Target, a putative bacterial pre-16S rRNA nuclease: MRILGLDLGTKTLGIAISDEREIIATGLENFEFKPFDFKAAYQRVQEIVELYKVQEIVIGLPYHLHGEQSKGVEMVLRFKAQLEEELKLPVVTFDERWTTKIATSYLLEADVSRKKRKKVIDKLAAVVILQDYLDRKGRKKDG

Starting binder, a nanobody: EVQLVESGGGLVQAGGSLRLSCVASGINLRSNILAWYRQPPGNERDWVATIYKRALLYADSVKGRFTVSRDNAKNTLYLQMNSLEPEDTATYYCWDLNNKIWGQGTLVTVSS

This is the structural model for those sequences.
Amino acid sequence: MRILGLDLGTKTLGIAISDEREIIATGLENFEFKPFDFKAAYQRVQEIVELYKVQEIVIGLPYHLHGEQSKGVEMVLRFKAQLEEELKLPVVTFDERWTTKIATSYLLEADVSRKKRKKVIDKLAAVVILQDYLDRKGRKKDG
Amino acid sequence: EVQLVESGGGLVQAGGSLRLSCVASGINLRSNILAWYRQPPGNERDWVATIYKRALLYADSVKGRFTVSRDNAKNTLYLQMNSLEPEDTATYYCWDLNNKIWGQGTLVTVSS
Repeated sequence: MRILGLDLGTKTLGIAISDEREIIATGLENFEFKPFDFKAAYQRVQEIVELYKVQEIVIGLPYHLHGEQSKGVEMVLRFKAQLEEELKLPVVTFDERWTTKIATSYLLEADVSRKKRKKVIDKLAAVVILQDYLDRKGRKKDG
Repeated sequence: EVQLVESGGGLVQAGGSLRLSCVASGINLRSNILAWYRQPPGNERDWVATIYKRALLYADSVKGRFTVSRDNAKNTLYLQMNSLEPEDTATYYCWDLNNKIWGQGTLVTVSS
């Protein structure tokens, strides 16, 4: 069974995938789409779910570093609901305040282009979200 | 005091291999997000690979040729570089995202 990890932005979708044993997360892609065209993002997720036979999805909730909800939470919850309705798969939310730490670290590297930074940030965020989810799920199974 | 120290760089012929090490002191690397970057001569710093727990992420240019790993007992991050090409010539840096600390770098030169 494979689990898909998602980090949804307004024009990018970071995608990570687990191995079949649900132990290791790897980066799959950073999908770009027209700003706010979440239909395109959904269609890409549908293709990946079918290709890799994904049976569960985890998606990050973009809280602020202090636990406050951001404007992106509503966006993510709507996308989650659409995925659940149309794919008939479990979609679990996961706290992704980690994304801000990644972005901050890349801002300290002034000689990396903004385009390169964003592609790495989105893909890495999805991998971190998925890996932390897999670890938490594995602890519950064992204990 | 927190430090990261890279080693293992040098001159190697194209097609060869090198293993870089990054030894940490003053911090524990176990659950940190750790990365390798490289800076080719006269160019900006480019991301190479990241390790977080068991998860691995690679730049497309090195995927399949480079392997990042961590030895928690030695508090050391590694980069195994195989099938080296002249375009891999750069100063390689380790980076600890959690502590926002760079190493000082180790030079890798790949000759044709």

The site spans two helical stretches of the target, W98 to L108 and K116 to D135, along with nearby loops and a strand from A25 to L28. The nanobody approaches it with its three CDR loops and part of its framework, and its residues are numbered sequentially rather than by an antibody scheme. Every structure and binding effect described here is predicted by computation, not measured. Each variant makes substitutions in the binder and is compared with the reference, the best design up to that point.

What does Y52I/L57R do to the starting design? The modelled interface deteriorates sharply. In the reference, these CDR2 residues cover one target helix: Y52 lies against V128, Q131 and D132 and hydrogen-bonds to D132, while L57 touches K123, L124 and V127. The variant has no reliable pose, so its contacts are unknown. Isoleucine cannot make that hydrogen bond, and arginine brings charge to a largely nonpolar patch; either could be responsible.

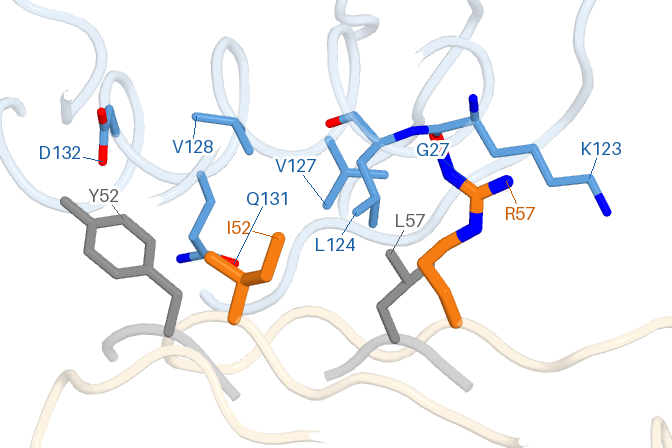
Y52I/L57R near target L124, V127, V128 and D132, with old side chains in gray, new ones in orange and target residues in blue. Only one of the repeated predictions is pictured each time, with dashes for its possible hydrogen bonds; the discussion ignores those that don't recur across predictions.

How does N32R/K53R fare? It makes the modelled interface deteriorate, and the binder cannot be placed with confidence. Binder N32, in CDR1, has no consistent contact to lose, but K53 forms salt bridges with target D132 and D135. Arginine keeps the charge, so its bulkier tip may fit less well, though the change at 32 could equally be the cause.

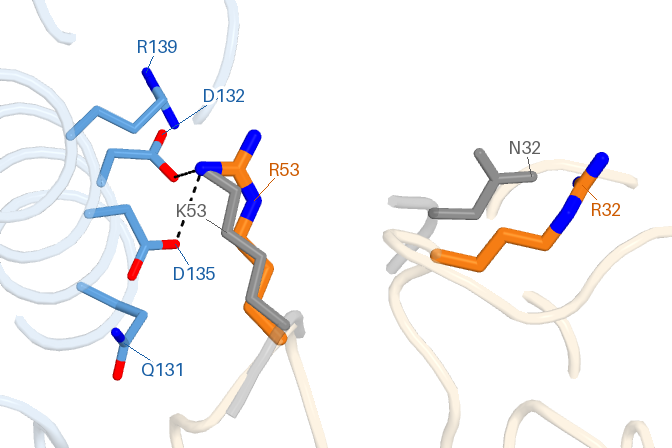
N32R/K53R with target Q131, D132, D135 and R139.

What happens with R54L/A55G, both in CDR2? The modelled interface improves, and this variant becomes the reference. Binder R54 touches target I23 and I24, whereas leucine keeps only I24. Binder A55 rests against target A25 and Q131, whereas glycine makes a backbone hydrogen bond to Q131. Removing the methyl group may let the loop settle against the helix, although the two substitutions are not tested separately. The gain comes even though binder Y37 loses its hydrogen bond to Y106 and binder K100 leaves L108.

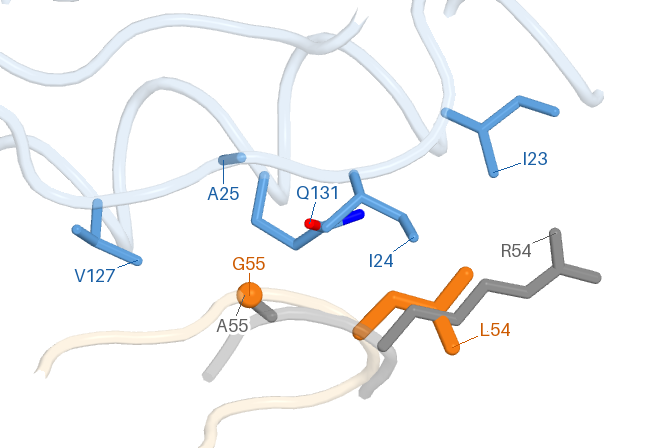
R54L/A55G among target I23, I24, A25 and Q131.

With R54L/A55G carried forward, what comes of G55H/L97S? The result is a large deterioration of the modelled interface, with no dependable pose. Histidine may crowd the spot where the binder's G55 backbone meets target Q131. In CDR3, L97 covers target I102, S105 and Y106, a surface that small, polar serine would probably leave exposed.

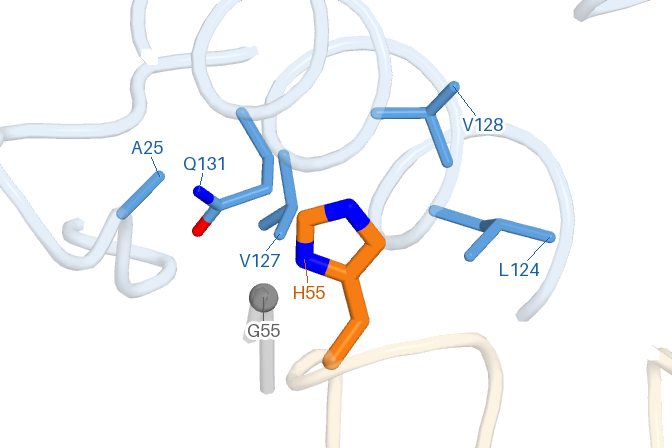
G55H beside target A25, V127 and Q131.

What is the effect of K53D/L97K? The modelled interface deteriorates badly, and the binder's position becomes uncertain. Aspartate replaces the lysine that pairs with target D132 and D135, so attraction plausibly turns into repulsion. Lysine at 97 also puts a charge where leucine lies against target I102 and Y106.

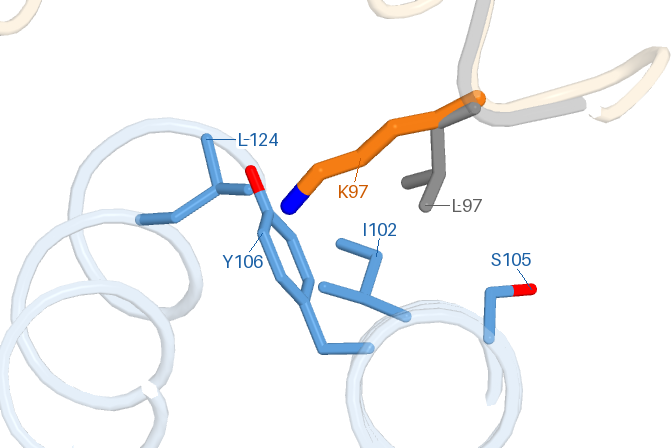
L97K, overlaid on the reference pose, with target I102, S105 and Y106.

How does the binder respond to I33L/Y52F? Its modelled interface deteriorates markedly. In CDR1, L33 touches target I102 and L124 just as isoleucine does. F52 keeps the tyrosine's contacts with V128, Q131 and D132 but, lacking a hydroxyl, loses the hydrogen bond to D132. Elsewhere, binder K53 gains packing against D135, while L57 loses G27, L97 loses Y106 and W102 loses its hydrogen bond to E109. The missing hydroxyl is a likely contributor, but leucine's different branching may also shift the fit.

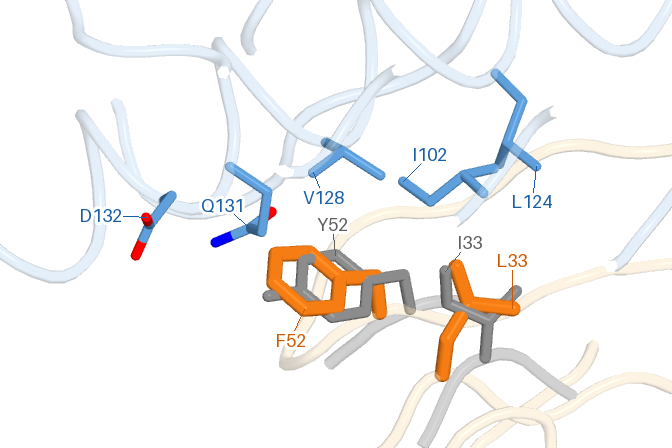
I33L/Y52F with target I102, L124, V128 and D132.

Where does Y52F/L54P lead? It leads to a steep deterioration of the modelled interface, and no trustworthy pose emerges. Phenylalanine again cannot hydrogen-bond to target D132. Proline replaces the leucine touching target I24 and restricts the backbone right next to G55, which may distort the CDR2 turn.

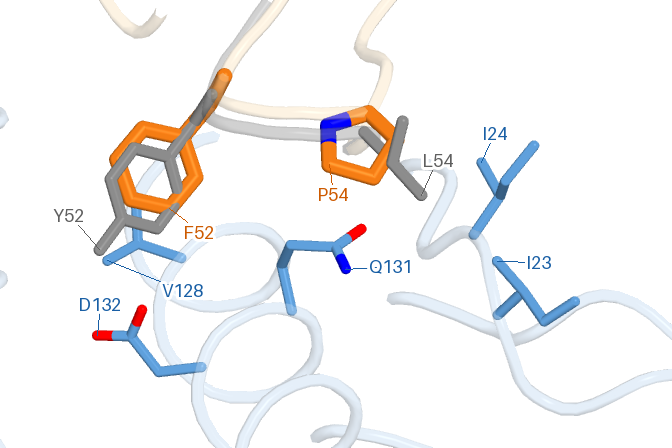
Y52F/L54P near target I23, I24, V128 and D132.

What about I33V/L54F? Here the modelled interface deteriorates greatly, leaving the arrangement unresolved. Valine is one carbon shorter than the isoleucine that spans target I102 and L124, and phenylalanine is bulkier than the leucine beside I24. Both remain hydrophobic, so shape may be the problem, but the contacts do not settle it.

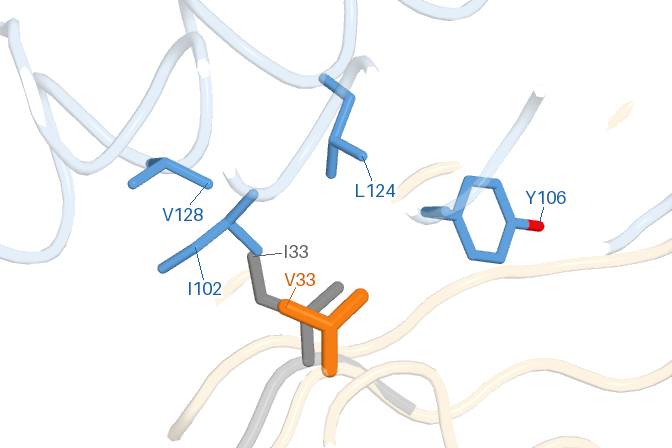
I33V with target I102, Y106, L124 and V128.

What follows from Y52V/L97F? A major deterioration of the modelled interface follows, without a credible pose. Valine has neither the tyrosine's reach across target V128 and Q131 nor its hydroxyl for D132. The rigid ring at 97 may also fit poorly where leucine meets target I102, S105 and Y106.

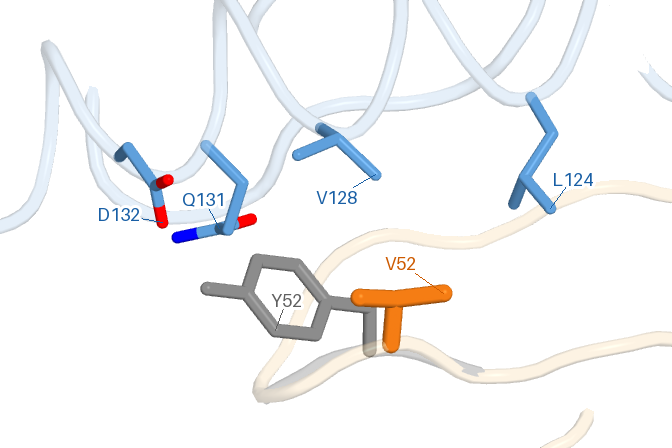
Y52V beside target V128, Q131 and D132.

How does L54Y/L56V compare with the reference? The modelled interface deteriorates strongly, and the new contacts cannot be read. In the reference, the backbone of binder L56 hydrogen-bonds to the backbone of target A25 and G27, as neighbouring strands do in a sheet. Valine could in principle keep those bonds, so the loss is not readily explained. Its branching, or the larger tyrosine near target I24, may disturb the fit.

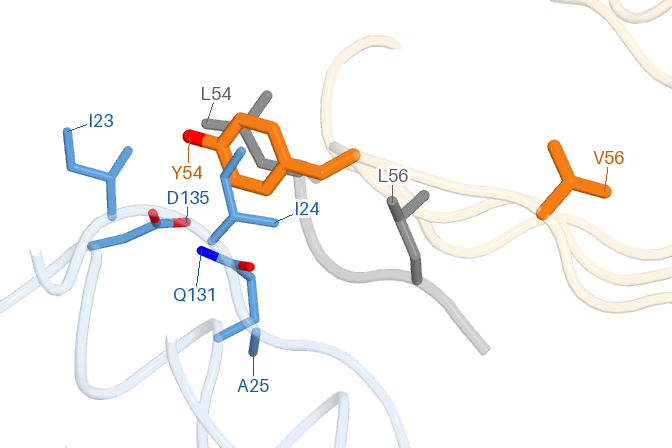
L54Y/L56V near target I23, I24 and A25.

What does Y52D/L54M change? It causes the modelled interface to deteriorate severely, with no settled pose. Aspartate removes the ring lying on target V128 and would bring a negative charge close to D132. Methionine in place of the leucine at target I24 looks milder, though its share is unknown.

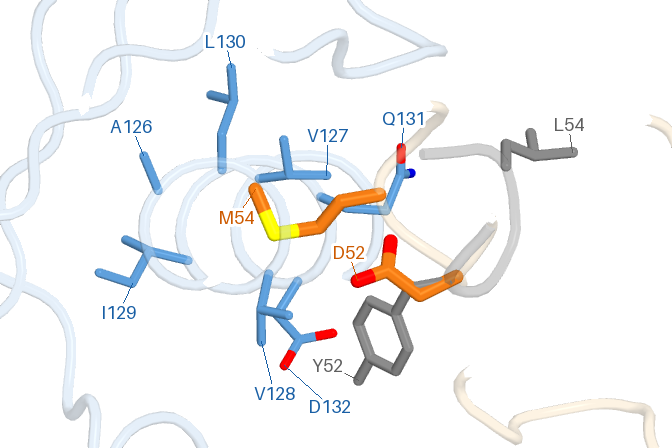
Y52D/L54M, overlaid on the reference pose, with target V128, Q131 and D132.

And Y52R/L56I? The modelled interface deteriorates by a wide margin, and the placement is unreliable. Arginine could in theory pair with target D132, but it may be a poor replacement for a flat ring against V128. Isoleucine also alters the side-chain shape at the residue whose backbone pairs with target A25 and G27.

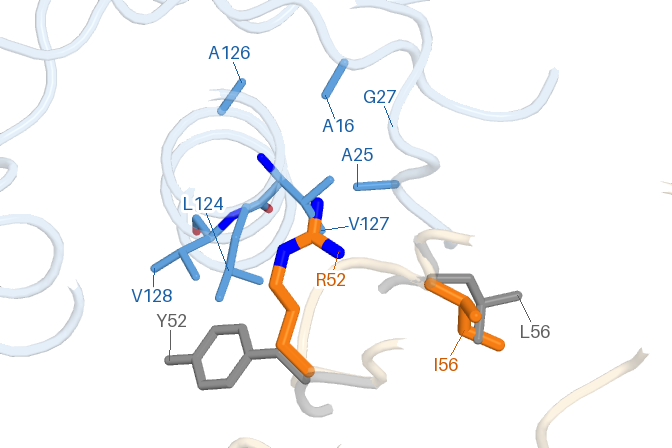
Y52R/L56I, overlaid on the reference pose, with target A25, G27, V127 and V128.

What results from L56N/Y58K? The modelled interface deteriorates heavily, and no convincing pose is found. Asparagine is polar and less inclined than leucine to form a strand, which may upset the pairing with target A25 and G27. Binder Y58 only grazes target K123, but lysine there could bring like charges together.

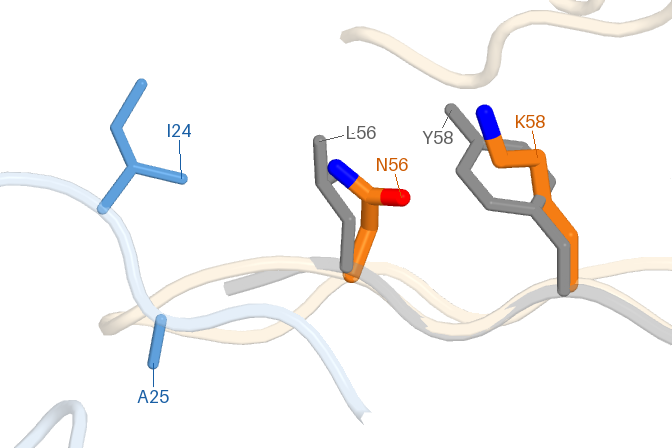
L56N/Y58K with target I24 and A25.

How does L54R/K100R turn out? The modelled interface improves, making this the new reference. Position 54 regains its original arginine, now next to G55. It trades leucine's contact with target I24 for one with I23 and adds a salt bridge to D135, which the starting design's R54 lacks. In CDR3, R100 lies against target L108, whereas lysine touches S105, and framework Y37 gains a contact with V112. The extra charge pair is a plausible benefit, but neither substitution can be credited alone.

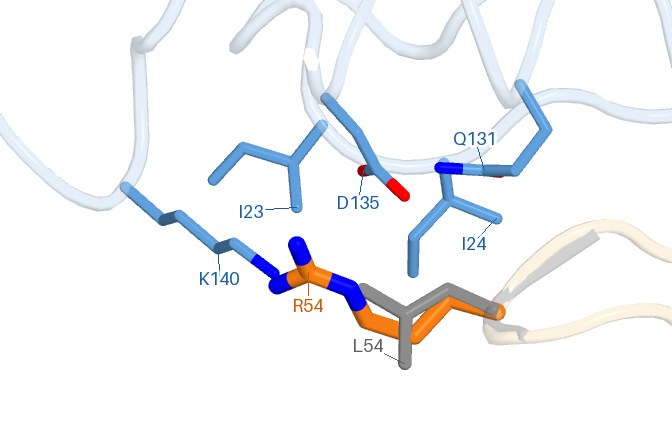
L54R with target I23, I24 and D135.

Starting from that reference, what does K53Y/W95I do? The modelled interface deteriorates considerably, and the pose is in doubt. Tyrosine cannot supply the lysine's salt bridges to target D132 and D135. In CDR3, isoleucine offers much less surface than the tryptophan resting on target Y106.

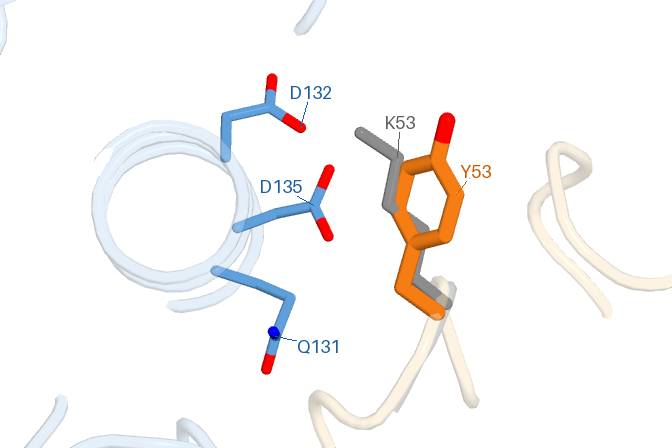
K53Y beside target Q131, D132 and D135.

What is the outcome of G55L/L57V? There is a pronounced deterioration of the modelled interface, with no firm pose. Like histidine, leucine adds bulk where the glycine backbone bonds to target Q131. Valine may also be too short to cover target G27, K123, L124 and V127 as L57 does.

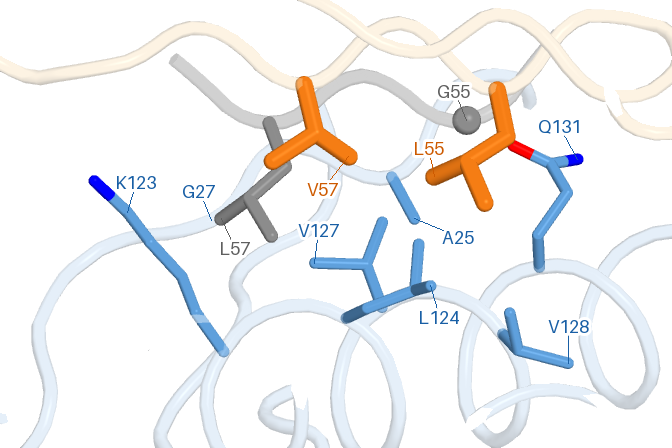
G55L/L57V among target G27, L124, V127 and Q131.

The best design overall is the L54R/K100R variant, which differs from the start only by A55G/K100R. Its modelled interface improves greatly on the starting one, although the prediction is only moderately confident.

Its sequence: EVQLVESGGGLVQAGGSLRLSCVASGINLRSNILAWYRQPPGNERDWVATIYKRGLLYADSVKGRFTVSRDNAKNTLYLQMNSLEPEDTATYYCWDLNNRIWGQGTLVTVSS

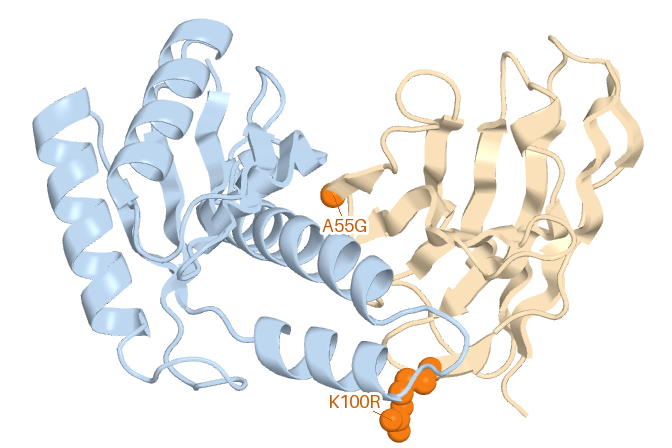
The whole final complex, with the target in pale blue, the binder in pale orange and side chains that differ from the start as orange spheres.

What does this target want from a binder? The predictions favor a closely fitted CDR2: tyrosine at 52 for target V128 and D132, lysine at 53 and arginine at 54 for the acidic D132/D135 patch, and glycine at 55 against Q131. Leucine at 56 pairs its backbone with the target strand, and leucine at 57 covers L124 and V127.

Beyond CDR2, the favored design sets binder I33, W95, L97 and R100 against target I102, S105, Y106 and L108, and framework W47 and T50 against V120 and L124. Salt bridges join binder E44 and D46 to target K116, R45 to D111 and D60 to K123, though these framework positions are never varied.

The predictions disfavor replacing Y52, adding bulk at 55, removing the positive charge at 53, and putting polar or charged side chains at 56, 57 or 97. Even similar hydrophobic replacements fare poorly. Because every variant carries two substitutions, these single-position preferences remain inferences.